# Interface mutations in a minibinder against an HTH lysR-type domain-containing protein

The target was an HTH lysR-type domain-containing protein from Pseudomonadota.

Target sequence: MDLYQAMTVFVRVVESGSMTAAGEQCGLSTTMVGNHFRALEKRLGMSLLRRTTRRQSLTEFGSVYYQRCVEVLGLVADSERLAEQAQANPHGVLRLTAPPTFGSECLMPALADYLAQYPEIRLDVVLTDRVVDLVEEGFDVAIRLGTLDASRLIARPLMDYRLTICASPQYLQRHGYPERPEELSHHECLSFAYPAGTEWRWTEKRWCLSGPEGEVSIDISGRVIVNSAQGLRQAALSGIGIVMLPNVLVWQDLQQGRLVKLLDHYQLPSRPMHLVYSQDRYRSLKLRSFVDYALEAFR

Starting minibinder: SDEERLREFYRLLGEIHDDFVRRGDALKRAGASELEKDRLRYEFRGQVHELAERYGVDIAEVFDFIFIATMAL

Modelled complex:
Amino acid sequence: MDLYQAMTVFVRVVESGSMTAAGEQCGLSTTMVGNHFRALEKRLGMSLLRRTTRRQSLTEFGSVYYQRCVEVLGLVADSERLAEQAQANPHGVLRLTAPPTFGSECLMPALADYLAQYPEIRLDVVLTDRVVDLVEEGFDVAIRLGTLDASRLIARPLMDYRLTICASPQYLQRHGYPERPEELSHHECLSFAYPAGTEWRWTEKRWCLSGPEGEVSIDISGRVIVNSAQGLRQAALSGIGIVMLPNVLVWQDLQQGRLVKLLDHYQLPSRPMHLVYSQDRYRSLKLRSFVDYALEAFR
Amino acid sequence: SDEERLREFYRLLGEIHDDFVRRGDALKRAGASELEKDRLRYEFRGQVHELAERYGVDIAEVFDFIFIATMAL
Repeated sequence: MDLYQAMTVFVRVVESGSMTAAGEQCGLSTTMVGNHFRALEKRLGMSLLRRTTRRQSLTEFGSVYYQRCVEVLGLVADSERLAEQAQANPHGVLRLTAPPTFGSECLMPALADYLAQYPEIRLDVVLTDRVVDLVEEGFDVAIRLGTLDASRLIARPLMDYRLTICASPQYLQRHGYPERPEELSHHECLSFAYPAGTEWRWTEKRWCLSGPEGEVSIDISGRVIVNSAQGLRQAALSGIGIVMLPNVLVWQDLQQGRLVKLLDHYQLPSRPMHLVYSQDRYRSLKLRSFVDYALEAFR
Repeated sequence: SDEERLREFYRLLGEIHDDFVRRGDALKRAGASELEKDRLRYEFRGQVHELAERYGVDIAEVFDFIFIATMAL
């Protein structure tokens, strides 16, 4: 009998609540899970589970033994991590999720250098704005906006996700630079909207900024309304007007000077974005390689 | 028809959005915390996802809408 395997099986049964589920996690039949349990109890001379017809529950000894098994398995994992660190070869499949626009415009382009650095890593990436259950859905790491309830997860600040007012240099050369929010009323300010039947719904008619003297709201106008942030981006790039768009959407345009950020002394809505992962999973060399890379890349 | 389904989807989307804006303005006037605002954003996002699923609309067609609306709060 492999004592390490038997301890692992025991921990899995306790945590999943089912010998069948534990068997699936361990690659063992339910019969083999039961065999490991019986061998373990025989070796210990003690029952680990109560004898009931309805539910499995730990004996008092079973509870103490469970905690010791978790500690022992943890020490084995730590020792294996030391060997992996000495080899400096992160490997395996890393499953991650991220917001769609950040994912497509910022994260995916950044992955080229990461994968070049760690050729034994494979990535499974899900881009979604749905709030996922990281543990239940089997993700190693999530990139998330906001701070709704994360009791057993580690959250590391990644970057701010903010709205940015910008326009092309071509537009600005022809129409001037607005230096104060009030000047926006004399500019072509392009609006996001969507069709609702025969009418437009959600026309951004007011842009709100925070400045040294407090909040300023400006009624804007323009000749273009479109139901696509990418459409607004392309219109701005073509010199049609000024847009208010997420920084991550126009990230490369700003870096390359194809769009110019305006009203820099004013603040626009911003939300923190974090890397989120399980403390238990941070022992993984593959996870640590990604977390360290991402925190550096988006600093 | 597909046209009738999409027309009704966007009509209901407009109602969900109007409610979000109204409730968001109320939170701003009350001096609500970012946590309270995030709860409203989460509720709004869930409503739009549920509506898209109910009407067979690809959620990707409204990602920009959800994104801009929640950032404006």

All structures and outcomes were computed, with each comparison settled by a predicted interface score rather than an experiment.

## Helix 3 and the target surface around P100, Y161 and F192

The first trial made the mutation D64N in the starting design, which served as the initial template. Binder D64 lay against target F192 and A229 and formed a hydrogen bond to the A229 backbone. The variant was far inferior by the score and was discarded. It could not be placed on the target with confidence, so its contacts were unknown. Because asparagine is nearly the same size as aspartate, the lost negative charge or the altered hydrogen bonding was a likelier cause than bulk.

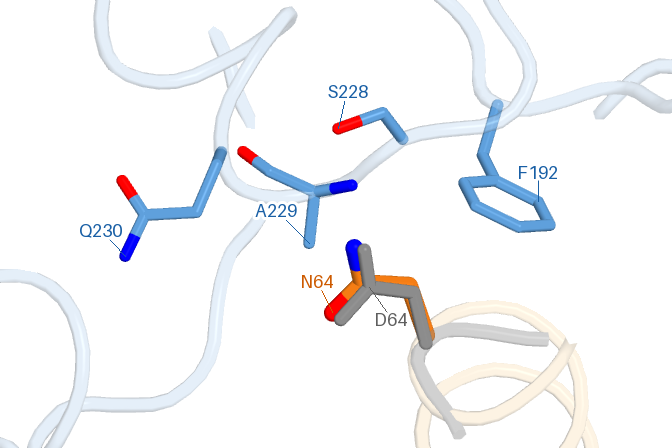
D64N, overlaid on the template's pose beside target F192 and A229, with the old side chain gray, the new one orange and target residues blue. These views use one predicted model apiece and draw its polar contacts as dashes; the text follows the consensus of the predictions, so the two can differ.

The second trial, F67Y, added a hydroxyl to a binder ring that rested on target Y161 and P246. The score was essentially unchanged, and the template stood. The tyrosine kept target Y161 and exchanged P246 for P99, P100, D129 and L145, while binder D38 lost contact with target L148. Touching more of the target brought no predicted benefit, perhaps because the hydroxyl gained no hydrogen bond across the interface.

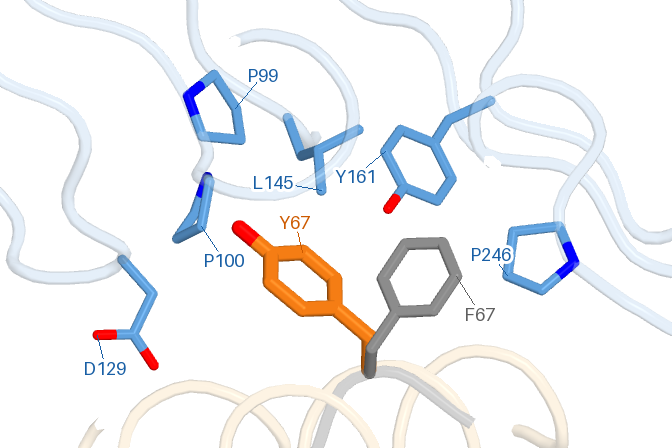
F67Y among target P99, P100, D129, L145, Y161 and P246.

In the third trial, F67E replaced the same ring, still against target Y161 and P246, with a flexible acidic side chain. This variant was superior by the score and became the template. Glutamate preserved both contacts and formed hydrogen bonds to target T101 and Y161, and binder I66 came to rest on target D129. The site probably favored a carboxylate because it offered hydroxyl groups, which phenylalanine could cover but could not satisfy with conventional hydrogen bonds.

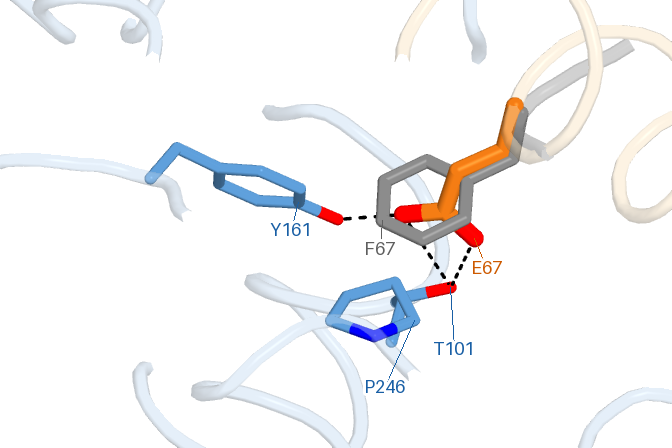
F67E with target T101, Y161 and P246.

The fourth trial introduced F63N into the F67E template, at a ring that lay against target P100 and D129. By the score the result was inferior, and phenylalanine was retained. Asparagine only grazed those two residues, and binder I66 parted from target D129. Aromatic rings often stack well on proline, and a short polar amide presumably could not supply the same surface.

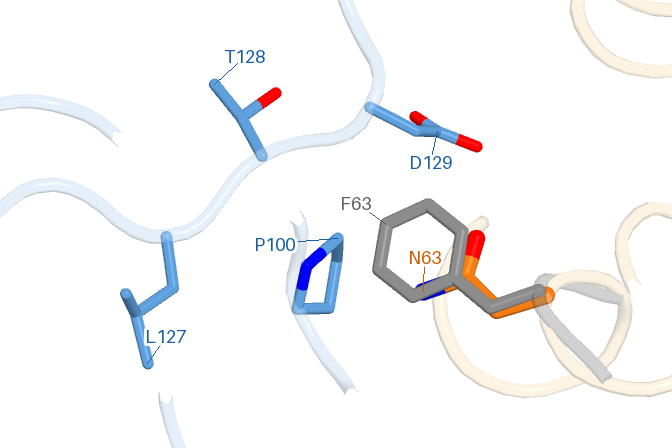
F63N near target P100, L127, T128 and D129.

The fifth trial, V62L, enlarged a binder residue that had no consistent contact with the target. It scored level with the template and was not adopted. Leucine found no stable partner either. On helix 2, binder D38 gained target G146 while L35 and Y42 lost target L148, and on helix 3, I66 lost target D129. These shifts apparently either cancelled out or mattered little.

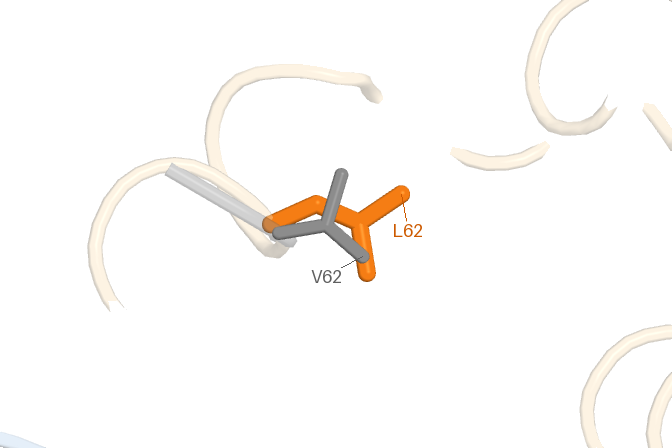
V62L, with no target residue near enough to be drawn.

The sixth trial, D64L, returned to the aspartate that touched target F192 and bonded to the A229 backbone. The score placed this variant below the template, and it was set aside. Leucine contacted target F192, A229, L245 and P246 but lacked the hydrogen bond. Among other shifts, binder E67 no longer packed against target Y161. Since both neutral replacements were inferior, the carboxylate itself seemed important, although it had no evident salt-bridge partner on the target.

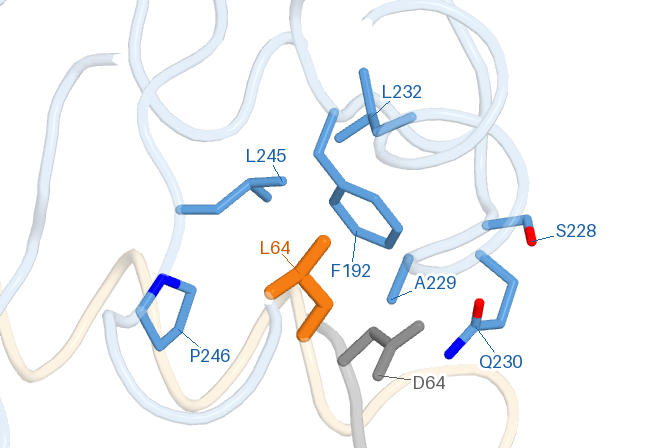
D64L among target F192, A229, L245 and P246.

In the seventh trial, I59N put a polar amide in place of an isoleucine with no regular target partner. Variant and template were comparable by the score, so the template was kept. Asparagine brushed target R130, and binder D38 picked up target G146. Position 59 probably lay too far toward the rim for this change in polarity to count.

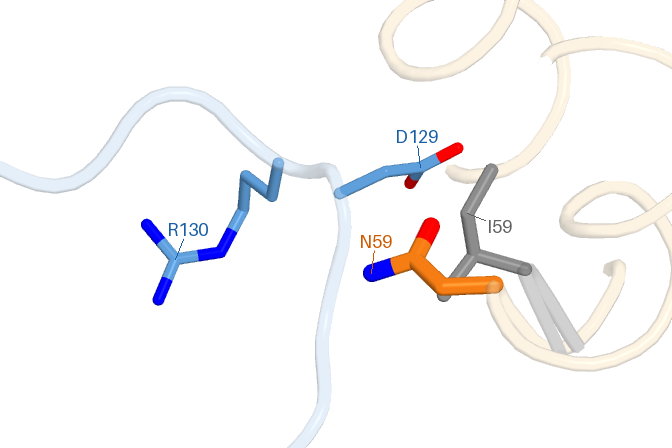
I59N near target D129 and R130.

The eighth trial, I68K, placed a positive charge where isoleucine had touched target F192 and E204. It proved inferior by the score and was not carried forward. Lysine kept both contacts and added a salt bridge to target E204 and a hydrogen bond to the M244 backbone, while binder L35 lost target L148. The new bonds did not explain the outcome. One possibility was that stripping water from a charged group beside the target's F192 ring cost more than those bonds returned.

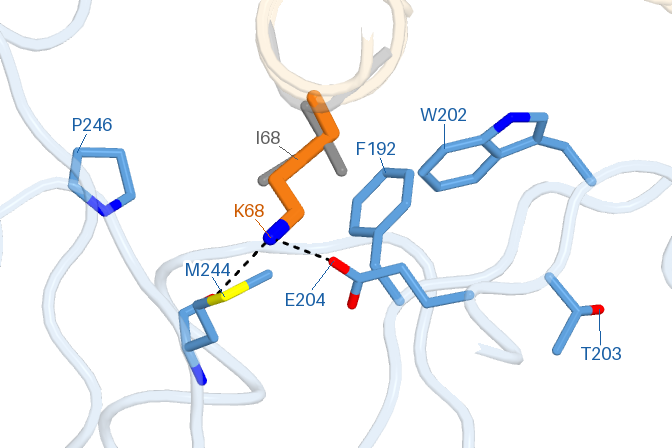
I68K with target F192, E204 and M244.

## Helices 1 and 2 beside target Y194 and T147

The ninth trial, H17M, altered a helix 1 histidine that hydrogen-bonded to target Y194 and touched T203. The score hardly moved, leaving the template in place. Methionine lay against both residues without the hydrogen bond. Binder L13 lost target Y194, and binder D38 gained target G146. Nonpolar contact with the tyrosine may have made up for the missing bond.

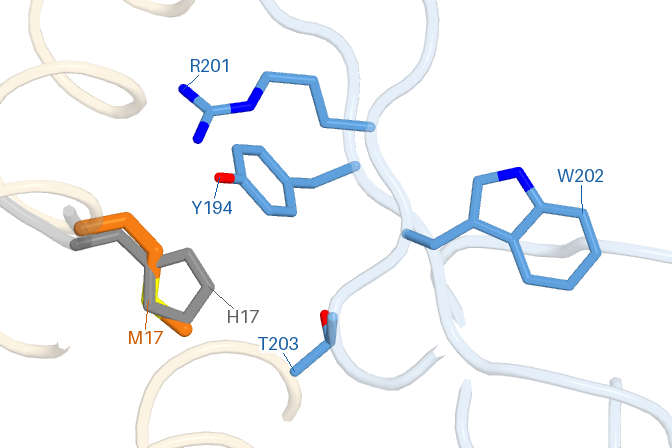
H17M beside target Y194, R201, W202 and T203.

In the tenth trial, D38E lengthened a helix 2 side chain that formed a salt bridge with target R271 and a hydrogen bond to the T147 backbone. The variant was neither superior nor inferior by the score and was not kept. Glutamate preserved the salt bridge and touched target G146 and T147 without the hydrogen bond, while binder L35 and Y42 lost target L148. Conservation of the charge pair plausibly explained why either acid served.

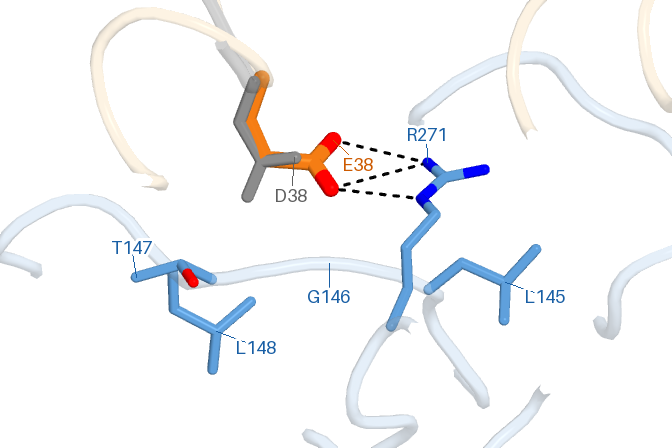
D38E with target G146, T147, L148 and R271.

The eleventh trial, L13F, substituted an aromatic ring for the helix 1 leucine resting on target Y194. The score rated it inferior, and leucine stayed. Phenylalanine still touched Y194, and the only contact lost was between binder L35 and target L148. That loss had also accompanied neutral mutations, so the contacts offered no clear explanation. The larger, more rigid side chain may simply have fitted less well.

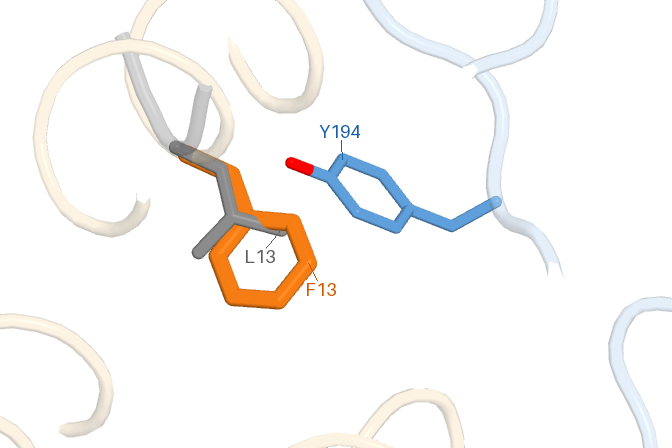
L13F beside target Y194.

The twelfth trial, Y10V, shortened a helix 1 residue that lay against target P195. No appreciable difference in score followed, and the template was retained. Valine touched target P195 and W200, and the surrounding contacts rearranged. Binder L13 gained target P195, and binder V62 gained target Y194. Binder H17 traded its hydrogen bond to target Y194 and its contact with T203 for W202, and binder D18 lost its salt bridge to target R201. This region seemed able to adopt alternative arrangements of similar value.

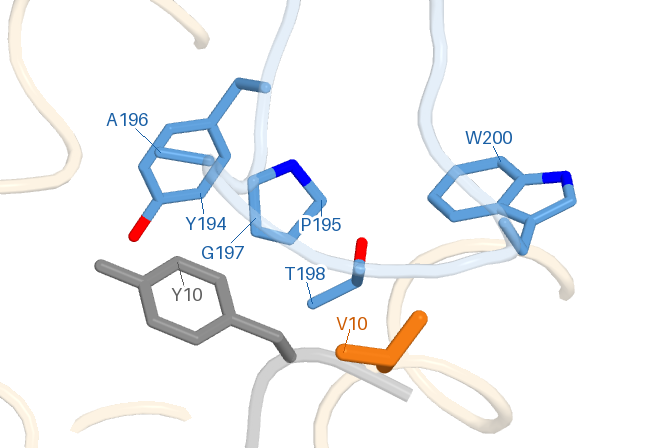
Y10V near target Y194, P195, A196 and W200.

## Helix 2 and the target loop from D129 to V131

In the thirteenth trial, R45V removed an arginine that lay against target D129 and hydrogen-bonded to its backbone, with its positive charge near that of target R271. The variant was superior by the score and became the template, now carrying F67E/R45V. Valine kept the contact with D129 but not the hydrogen bond. Binder D38 gained target G146, and binder Y42 formed a hydrogen bond to the backbone of target L145. Relief of charge repulsion was a likely reason, although the smaller side chain may also have let helix 2 seat more comfortably.

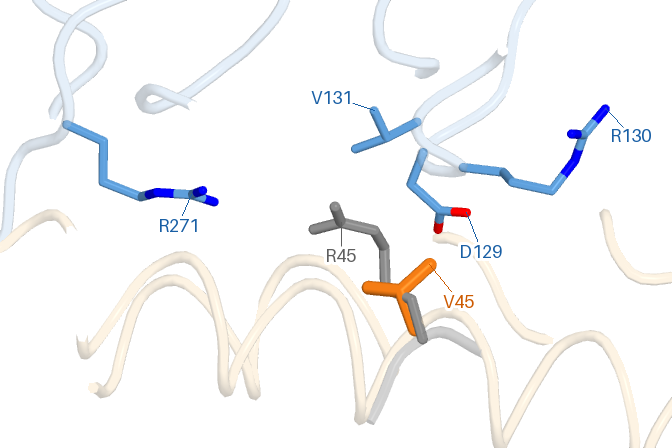
R45V with target D129, R130, V131 and R271.

The fourteenth trial made Y42D in this template, replacing the tyrosine that touched target V131 and bonded to the L145 backbone. The two designs were about equal by the score, and the mutation was not adopted. Aspartate kept the V131 contact but lost the hydrogen bond. This suggested that the bond was dispensable and unlikely to be the main source of the gain from R45V.

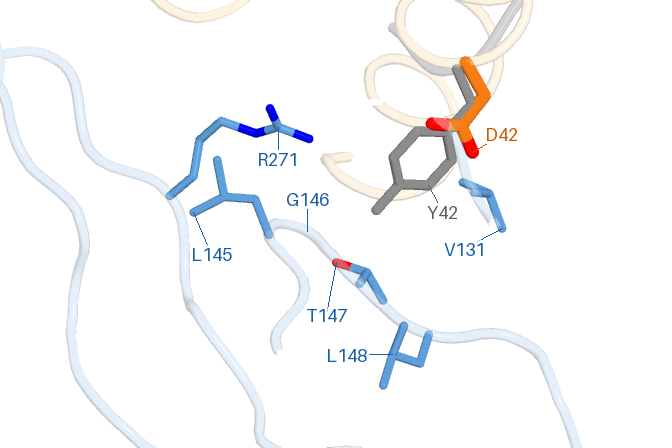
Y42D near target V131, L145, L148 and R271.

## The interface as a whole

The best design overall was F67E/R45V, which was far superior to the starting design by the score and had a confidently predicted interface.

Final sequence: SDEERLREFYRLLGEIHDDFVRRGDALKRAGASELEKDRLRYEFVGQVHELAERYGVDIAEVFDFIEIATMAL

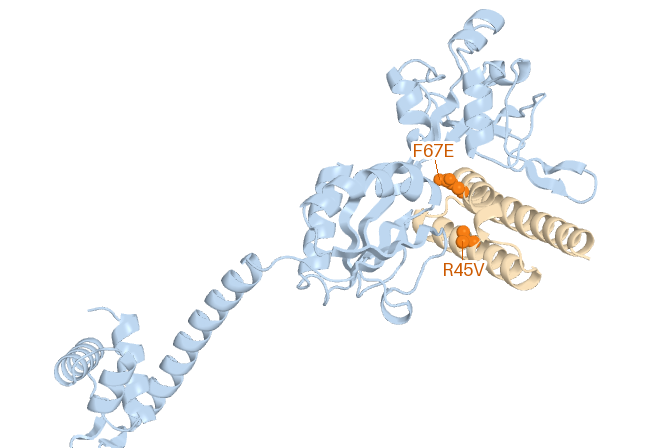
The whole final complex, with the target pale blue, the binder pale orange and the side chains changed by F67E/R45V as orange spheres.

The predictions favored a binder whose helix 3 combined nonpolar packing with well-placed acids. They preferred phenylalanine at position 63 against target P100, aspartate at 64 bonded to the backbone of target A229, glutamate at 67 bonded to target T101 and Y161, and nonpolar isoleucine at 68 against target F192. On the other helices, they preferred leucine at 13 against target Y194 and a small, uncharged valine at 45 beside target D129, with either acid at 38 to pair with target R271. Binder positions 10, 17, 42, 59 and 62 each tolerated the one alternative tried.

The choices to avoid, by the same predictions, were a neutral residue at binder position 64, a short polar one at 63, phenylalanine at 13, lysine at 68 and arginine at 45. Additional contacts alone did not raise the score, and the favored side chains appeared to be those whose size, charge and hydrogen bonding suited the neighboring target surface.